# Swapping side chains at a nanobody–acetyltransferase interface

A tryptophan on a β-strand was the most distinctive residue of this site on the target, a GCN5-related N-acetyltransferase from Acidobacteriota. The site also took in a glutamate on that strand, an arginine-rich loop and a partly hydrophobic helix face. Every structure and binding effect described here was computed rather than measured.

Target sequence: MWRDMGRPASVLEAVNDAARVYFTAALPSGGYVGWLAEADGKIVGGGGVVISEWPGNPGSTLAKRAMILNMFVEPEYRRRGIARALMVAMIDWCKAQGFPSVGLHASDEGRPLYESLGFGPTNEMRLTL

Starting nanobody: QVQLQESGGGLVQAGGSLRLSCAASGYLSRNNVMAWYRQAPGKEREFVAAITTGGSPDYADSVKGRFTISRDNAKNTVYLQMNSLKPEDTAVYYCAAITYRGHRVRRYWGQGTQVTVSS

Predicted complex (target, then binder):
Amino acid sequence: MWRDMGRPASVLEAVNDAARVYFTAALPSGGYVGWLAEADGKIVGGGGVVISEWPGNPGSTLAKRAMILNMFVEPEYRRRGIARALMVAMIDWCKAQGFPSVGLHASDEGRPLYESLGFGPTNEMRLTL
Amino acid sequence: QVQLQESGGGLVQAGGSLRLSCAASGYLSRNNVMAWYRQAPGKEREFVAAITTGGSPDYADSVKGRFTISRDNAKNTVYLQMNSLKPEDTAVYYCAAITYRGHRVRRYWGQGTQVTVSS
């Protein structure tokens, strides 16, 4: 989770376990590519790109879609340029792979960063079932 | 790997201006972030401003409208134009480069330059 959620250890462990299971399955297939951020000799953050098949996109020749997710920076390292550098690395990678765009779902806290990098809203709509 | 050399610090009267420079040498990814942080005595180091290779800036609320970050990509040099300086801006100013190689992002620090704003 991107922002400091407070820390009952059991909540963090449960989220971490679900993420680990997903990424174990996705990494061998090439459906997920991860980045780590290191500062002061330790891992302090990360993020990743999920690649999925996407039919008939007029703006893309790849028939694939890239989405950024799992952005996280340790609370004491936030607002220190690290999240921005992670985003730049992932965006640059997506460009190098030939994606014409990359998406994400912005939290309220992350939105100013993403807007400063040129992200904007789209016409996507979601129905909760 | 990345070495950072700050310059331009000094003593200035309140209301005055200074321009800091920081030149990077060694490896930087083609797209990277360069940034300024500062640390006043007895306080934690705090973010001041950052700028991407593409020129996208970000500022701490306390300096918006007074400080301007810019960069010269051909020289791998970042600048901080500090206007309307206040005694509260007194600090050691640190340059940072946040770059990547492969799937690893790392932050490198300069040695710092002192800025002192007198009333």
């Amino acid at each position: 989770m991107w922002r400091d959620m407070g820390r009952p250890a059991s909540v963090l462990e449960a989220v971490n376990d679900a993420a680990r299971v997903y990424f174990t399955a996705a990494l061998p297939s090439g459906g997920y590519v991860g980045w780590l951020a290191e500062a002061d000799g330790k891992i302090v953050g990360g993020g990743g790109v999920v690649i999925s098949e996407w039919p008939g996109n007029p703006g893309s020749t790849l028939a694939k879609r890239a989405m950024i997710l799992n952005m996280f920076v340790e609370p004491e390292y936030r607002r220190r340029g690290i999240a921005r550098a992670l985003m730049v690395a992932m965006i640059d990678w997506c460009k190098a792979q030939g994606f014409p765009s990359v998406g994400l779902h912005a939290s309220d806290e992350g939105r100013p960063l993403y807007e400063s990098l040129g992200f904007g809203p789209t016409n996507e709509m979601r129905l909760t079932l | 790997q990345v070495q950072l050399q700050e310059s331009g610090g000094g003593l200035v009267q309140a209301g005055g201006s200074l321009r800091l420079s920081c030149a990077a040498s060694g490896y930087l990814s083609r797209n990277n972030v360069m940034a300024w942080y500062r640390q006043a005595p007895g306080k934690e180091r705090e973010f001041v401003a950052a700028i991407t290779t593409g020129g996208s800036p970000d500022y701490a609320d306390s300096v918006k409208g007074r400080f301007t970050i810019s960069r010269d990509n051909a020289k791998n040099t970042v600048y901080l134009q500090m206007n309307s300086l206040k005694p509260e801006d007194t600090a050691v100013y640190y340059c940072a480069a946040i770059t990547y190689r492969g799937h690893r992002v790392r932050r490198y620090w300069g040695q710092g330059t002192q800025v002192t704003v007198s009333s």

Residues are numbered sequentially along each chain, not by an antibody scheme. Each step swapped residues in the working design, the best nanobody so far, and was judged against it.

## Step 1: Positions 31, 103 and 106

Asn31 to Val in CDR1, with His103 to Gln and Arg106 to Glu in CDR3, made predicted binding far weaker. Asn31 had hydrogen-bonded to target Asp92, His103 had rested against the site's tryptophan, Trp35, and Arg106 had formed a salt bridge with target Glu38. The variant could not be placed reliably, so repulsion between the glutamates was only a possible cause.

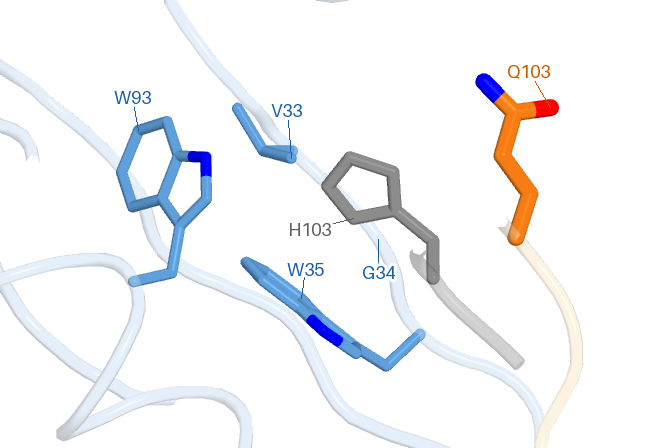
His103 to Gln is overlaid on the earlier pose, with the old side chain gray, the new one orange and target residues, including Trp35 and Trp93, blue. These views use one predicted model apiece and draw its polar contacts as dashes; only those that persist from model to model count as bonds in the text.

## Step 2: Positions 56, 103 and 106

Ser56 to Arg, His103 to Val and Arg106 to Asn were together far inferior by the score. Ser56, in CDR2, had hydrogen-bonded to target Arg84, so an arginine there may have brought like charges together. No dependable model was available to check this.

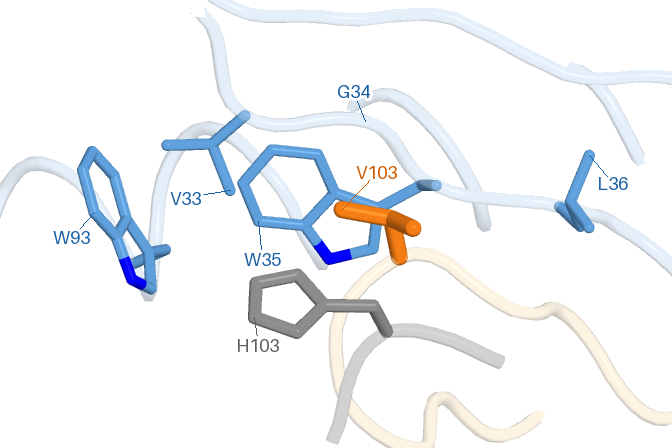
His103 to Val is shown on the earlier pose near target Trp35 and Leu36.

## Step 3: Positions 100, 104 and 106

Predicted binding was much weaker after Tyr100 to Phe, Arg104 to Asp and Arg106 to Lys. Phenylalanine lacked the hydroxyl available for bonding to target Asp92, and aspartate reversed a charge that had paired with target Glu38. Either could have mattered, but the new arrangement was uncertain.

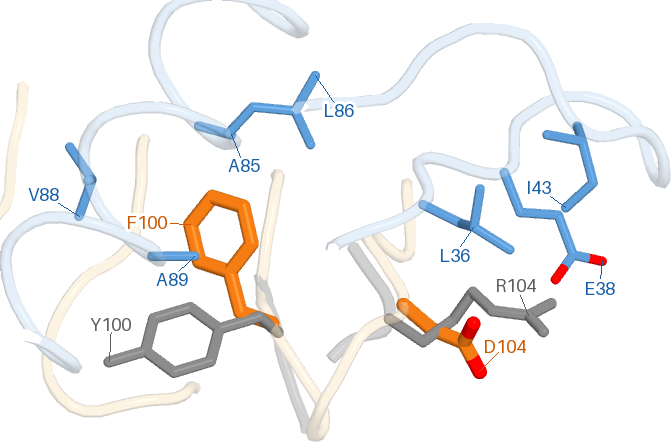
Tyr100 to Phe and Arg104 to Asp are overlaid on the earlier pose with target Glu38 and Ala89.

## Step 4: Positions 56, 58 and 103

Ser56 to Thr, Asp58 to Val and His103 to Leu gave a far inferior score. Valine could not keep the salt bridge from Asp58 to Arg84 on the target helix, a plausible cost, though no trustworthy complex emerged. The starting nanobody remained the working design.

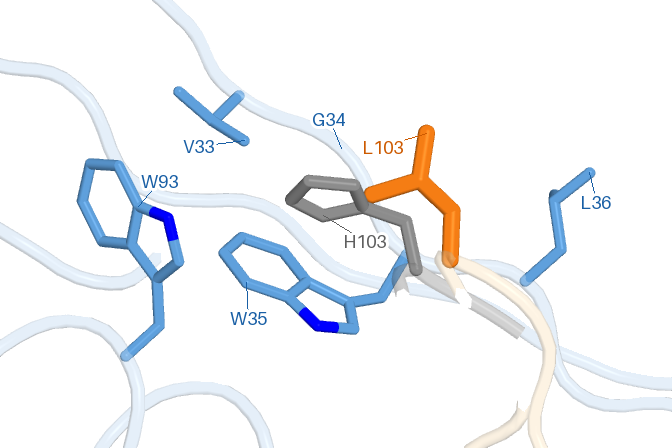
His103 to Leu is set on the earlier pose beside target Gly34 and Trp35.

## Step 5: Positions 32 and 98

Asn32 to Arg and Ile98 to Phe made predicted binding far stronger. Asn32 had only grazed target Val88, whereas arginine lay against it and formed a salt bridge with target Asp92. Phe98, in CDR3, kept isoleucine's contacts with target Gly81 and Ala85, and its larger ring also reached the hydrophobic Ile82.

Binder Asn31 let go of target Asp92, and His103 lost its hydrogen bond to target Gly34. The gains apparently outweighed these losses, though neither swap was tested alone. Both were carried forward.

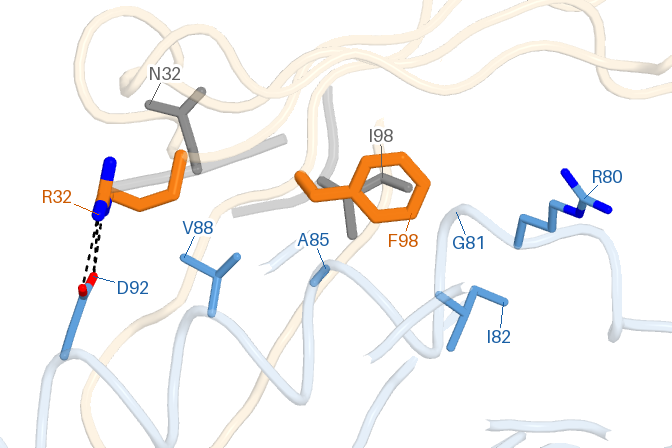
Ile98 to Phe and Asn32 to Arg appear with target Ile82, Val88 and Asp92.

## Step 6: Positions 103, 104 and 106

With His103 to Tyr, Arg104 to Leu and Arg106 to Gly, the design was far inferior by the score. Both arginines had paired with target Glu38, so their removal probably left that acid without a partner. The variant's position was unresolved.

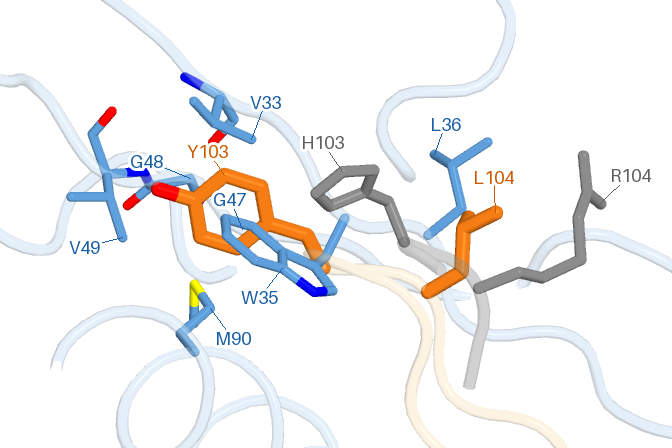
Arg104 to Leu and His103 to Tyr are drawn on the earlier pose near target Trp35 and Leu36.

## Step 7: Positions 50, 100 and 103

Ala50 to Gln, Tyr100 to His and His103 to Val greatly weakened predicted binding. Ala50, in CDR2, had just brushed target Arg84. Glutamine may have crowded that spot, or the smaller CDR3 residues may have lost packing, but no reliable structure distinguished these ideas.

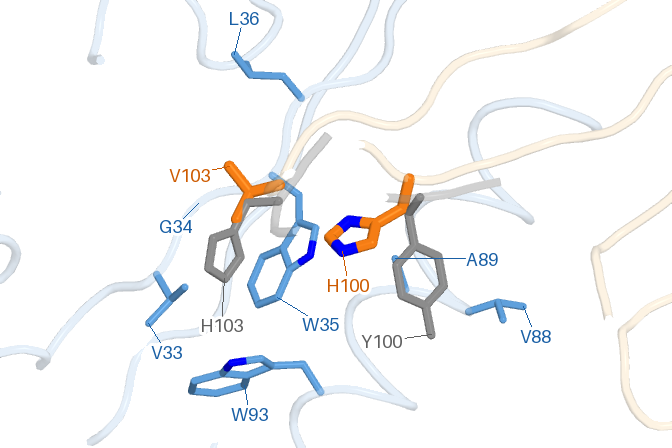
His103 to Val and Tyr100 to His are overlaid on the earlier pose with target Trp35 and Ala89.

## Step 8: Positions 100, 102 and 107

Tyr100 to Ser, Gly102 to Asp and Arg107 to Glu proved superior by the score. Arg107 had made a salt bridge with target Asp40 and a backbone hydrogen bond with target Glu38, but in the starting model it also lay near target Arg80. Glu107 instead paired with Arg80 and rested on target Ala39, plausibly a better match for the basic loop.

Ser100 gave up the hydrogen bond to target Asp92, and Asp102 made no lasting contact. Elsewhere, binder Asp58 gained a hydrogen bond to target Ser116, while Arg32 came off target Val88. All three swaps entered the working design.

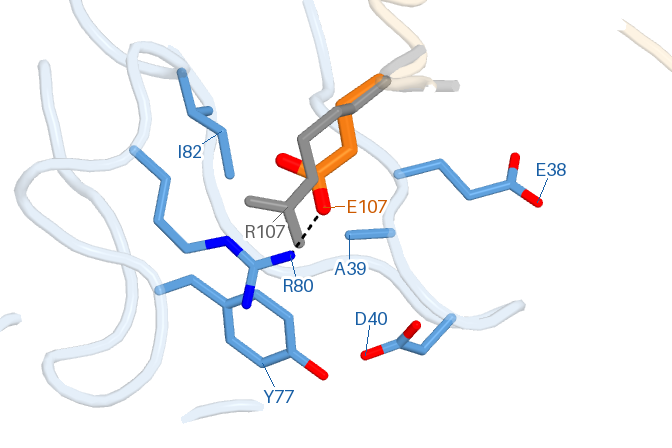
Arg107 to Glu is shown among target Ala39, Asp40 and Arg80.

## Step 9: Positions 58, 103 and 104

Asp58 to Tyr, His103 to Leu and Arg104 to Lys left predicted binding far weaker. Tyrosine lacked the charge that had engaged target Arg84, and leucine could not replace histidine's side chain in the hydrogen bond it now made with target Trp35. Without a credible complex, these remained inferences.

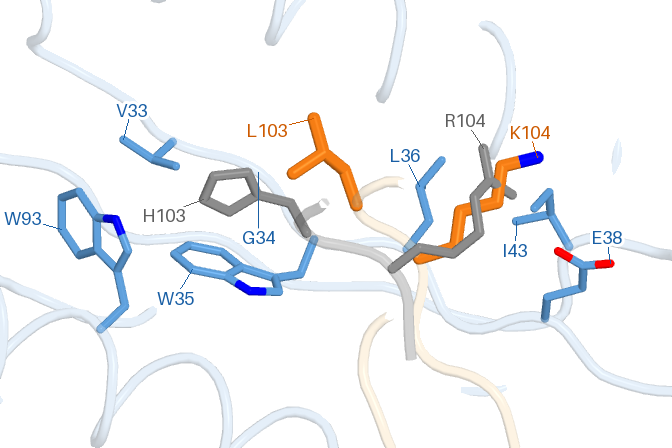
His103 to Leu and Arg104 to Lys are placed on the earlier pose near target Trp35 and Glu38.

## Step 10: Positions 100 and 105

Ser100 to Asp with Val105 to Phe was far inferior by the score. Val105 had paired its backbone with target Leu36 and Glu38 while nestling against target Ala37, Ala85 and Leu86. A ring may have been too bulky there, and Asp100 may have repelled target Asp92, though the variant's placement was unclear.

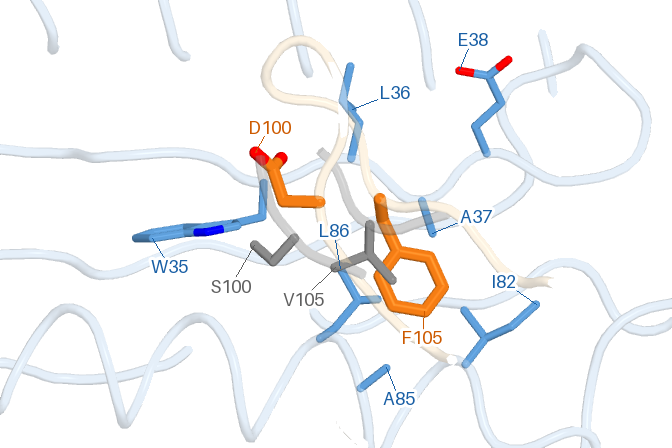
Val105 to Phe and Ser100 to Asp appear on the earlier pose with target Ala37, Ala85 and Leu86.

## Step 11: Positions 32, 53 and 100

After Arg32 to Asn, Thr53 to Ser and Ser100 to Tyr, predicted binding was stronger. Positions 32 and 53 had no persistent target contact just before or after the change. The restored tyrosine covered target Val88, Ala89 and Asp92 and hydrogen-bonded to the last, making it the likeliest contributor, although it was not isolated. All three swaps were kept.

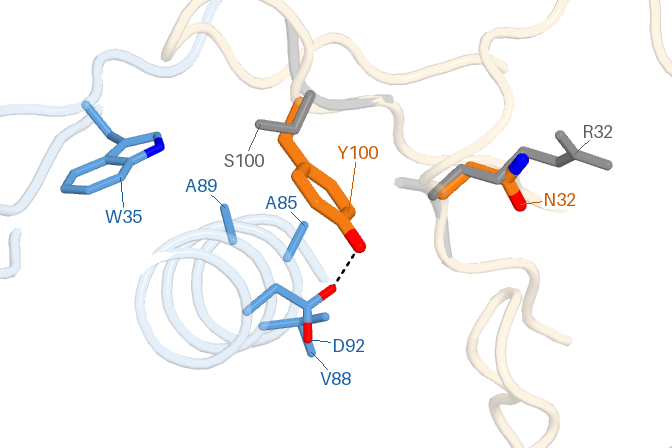
Ser100 to Tyr and Arg32 to Asn are drawn with target Val88, Ala89 and Asp92.

## Step 12: Positions 98, 102 and 107

Phe98 to Ile, Asp102 to Gly and Glu107 to Arg, all reversions, made predicted binding much weaker. The variant found no convincing fit. Phe98 and Glu107 had both engaged target Arg80, so losing the ring and reversing the charge were reasonable suspects.

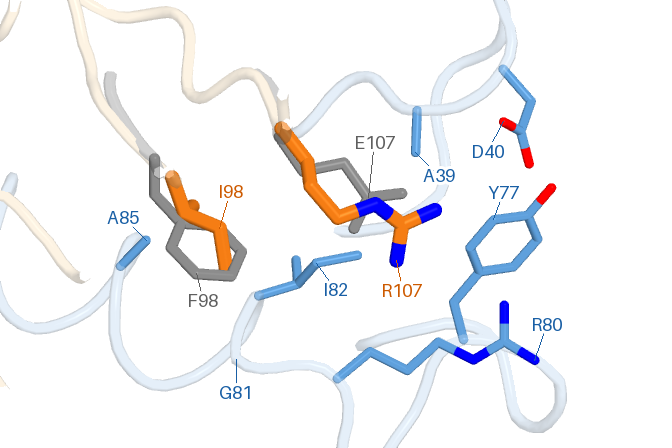
Phe98 to Ile and Glu107 to Arg are shown with target Arg80 and Ile82.

## Step 13: Positions 103, 104 and 105

His103 to Tyr, Arg104 to Trp and Val105 to Ile produced a far inferior score. This stretch had run along the target strand, and the swaps added bulk while removing a partner for target Glu38. They may have disturbed the backbone pairing, but the model was too uncertain to tell.

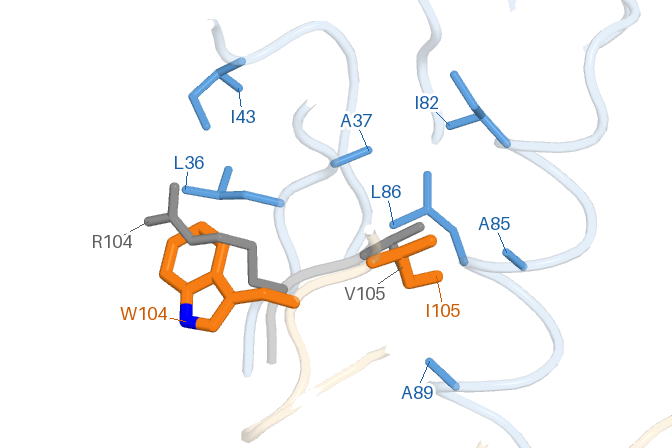
Val105 to Ile and Arg104 to Trp are overlaid on the earlier pose near target Leu36, Ala37 and Leu86.

## Step 14: Positions 100 and 105

Tyr100 to Met and Val105 to His sharply weakened predicted binding. Methionine had neither tyrosine's ring nor its hydroxyl, and histidine probably suited valine's hydrophobic niche poorly. The new contacts could not be established.

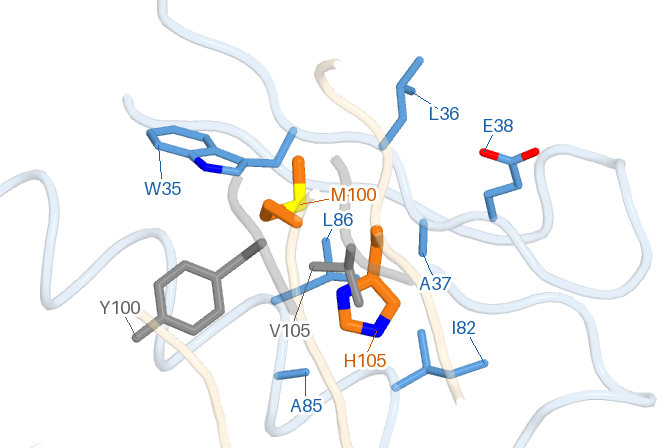
Val105 to His and Tyr100 to Met are set on the earlier pose with target Ala37, Ala85 and Leu86.

## Step 15: Positions 98, 100 and 105

The combination of Phe98 to Glu, Tyr100 to Phe and Val105 to Tyr was far inferior by the score. No firm pose emerged. Possible causes included a charge against target Ile82, a missing hydroxyl near target Asp92 and another large side chain at binder position 105.

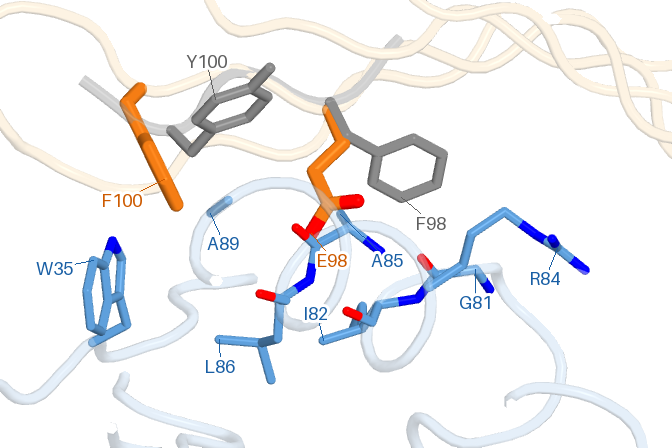
Tyr100 to Phe and Phe98 to Glu appear on the earlier pose near target Ile82, Ala85 and Ala89.

## Step 16: Positions 100 and 102

With Tyr100 to Arg and Asp102 to Gly, predicted binding was far weaker. Arg100 formed a salt bridge with target Asp92 but lost tyrosine's contact with target Val88, and Gly102 only skimmed target Trp35. Elsewhere, Phe98 came off target Arg80, and framework Arg45 approached that like charge. The new salt bridge apparently did not compensate.

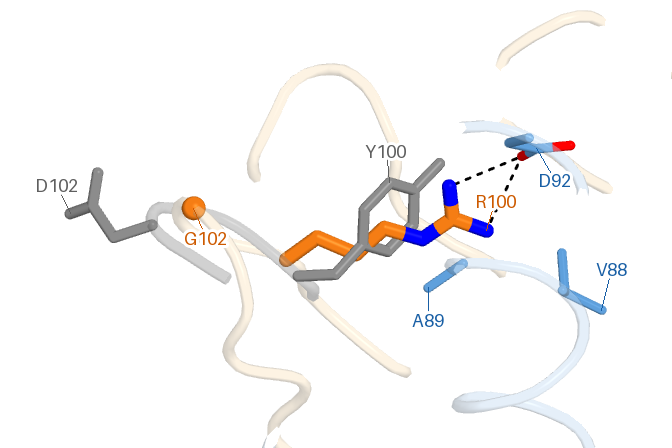
Tyr100 to Arg and Asp102 to Gly are shown with target Val88, Ala89 and Asp92, the old binder overlaid on the new pose.

## Step 17: Positions 58, 98 and 100

Asp58 to Ser, Phe98 to Tyr and Tyr100 to His were greatly inferior by the score. Ser58 held target Arg84 by a hydrogen bond instead of a salt bridge, Tyr98 lost target Arg80, and His100 lost target Val88 while still bonding to Asp92. Other contacts appeared, including binder His103 against target Trp93, so the losses only partly explained so large a drop.

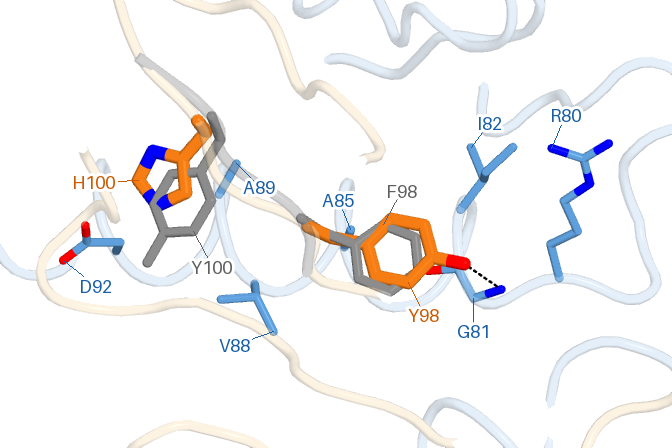
Phe98 to Tyr and Tyr100 to His are drawn with target Arg80, Val88 and Asp92.

## Step 18: Positions 52 and 107

Thr52 to Ala and Glu107 to Gly led to much weaker predicted binding. Thr52, in CDR2, had leaned on target Val88, and Glu107 had paired with target Arg80. Trimming them presumably removed both contacts, though the variant had no dependable placement.

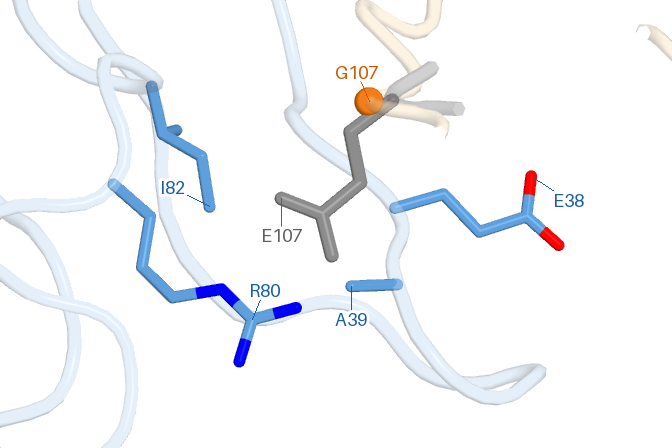
Glu107 to Gly is overlaid on the earlier pose beside target Ala39 and Arg80.

## The resulting design and what the target wanted

The working design from step 11 was the best overall, far superior to the start by the score, and its interface was predicted with confidence. It carried Thr53 to Ser, Ile98 to Phe, Gly102 to Asp and Arg107 to Glu.

Final nanobody: QVQLQESGGGLVQAGGSLRLSCAASGYLSRNNVMAWYRQAPGKEREFVAAITSGGSPDYADSVKGRFTISRDNAKNTVYLQMNSLKPEDTAVYYCAAFTYRDHRVREYWGQGTQVTVSS

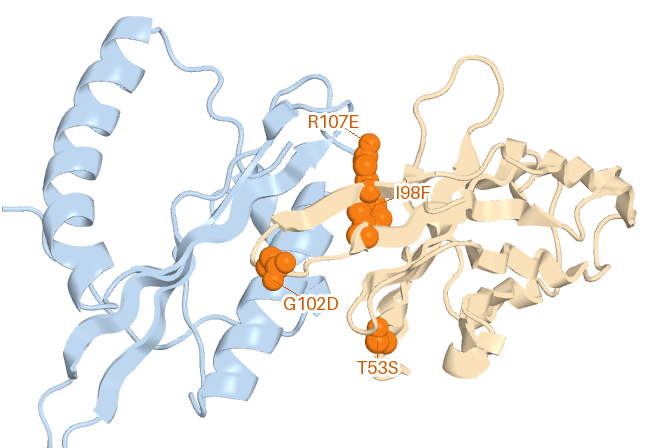
The whole final complex is shown with the target pale blue, the binder pale orange and the side chains that differ from the start as orange spheres.

Along the target strand, the predictions favored a CDR3 paired backbone to backbone, with His103 on target Trp35, a compact Val105 between strand and helix, and Arg104 and Arg106 at target Glu38. Along the helix, they favored Phe98 over target Ile82 and Tyr100 spanning target Val88 to Asp92. The target's arginines were best met by acids: binder Asp58 for Arg84, Glu107 for Arg80 and framework Glu44 for Arg79.

The predictions disfavored variants that enlarged Val105, replaced His103 or removed the charges at binder positions 58, 104 and 106, as well as those that gave up Glu107. Because swaps always came in groups, these preferences were inferred from combinations, and Ser53 and Asp102, which made no steady contact, may simply have been passengers.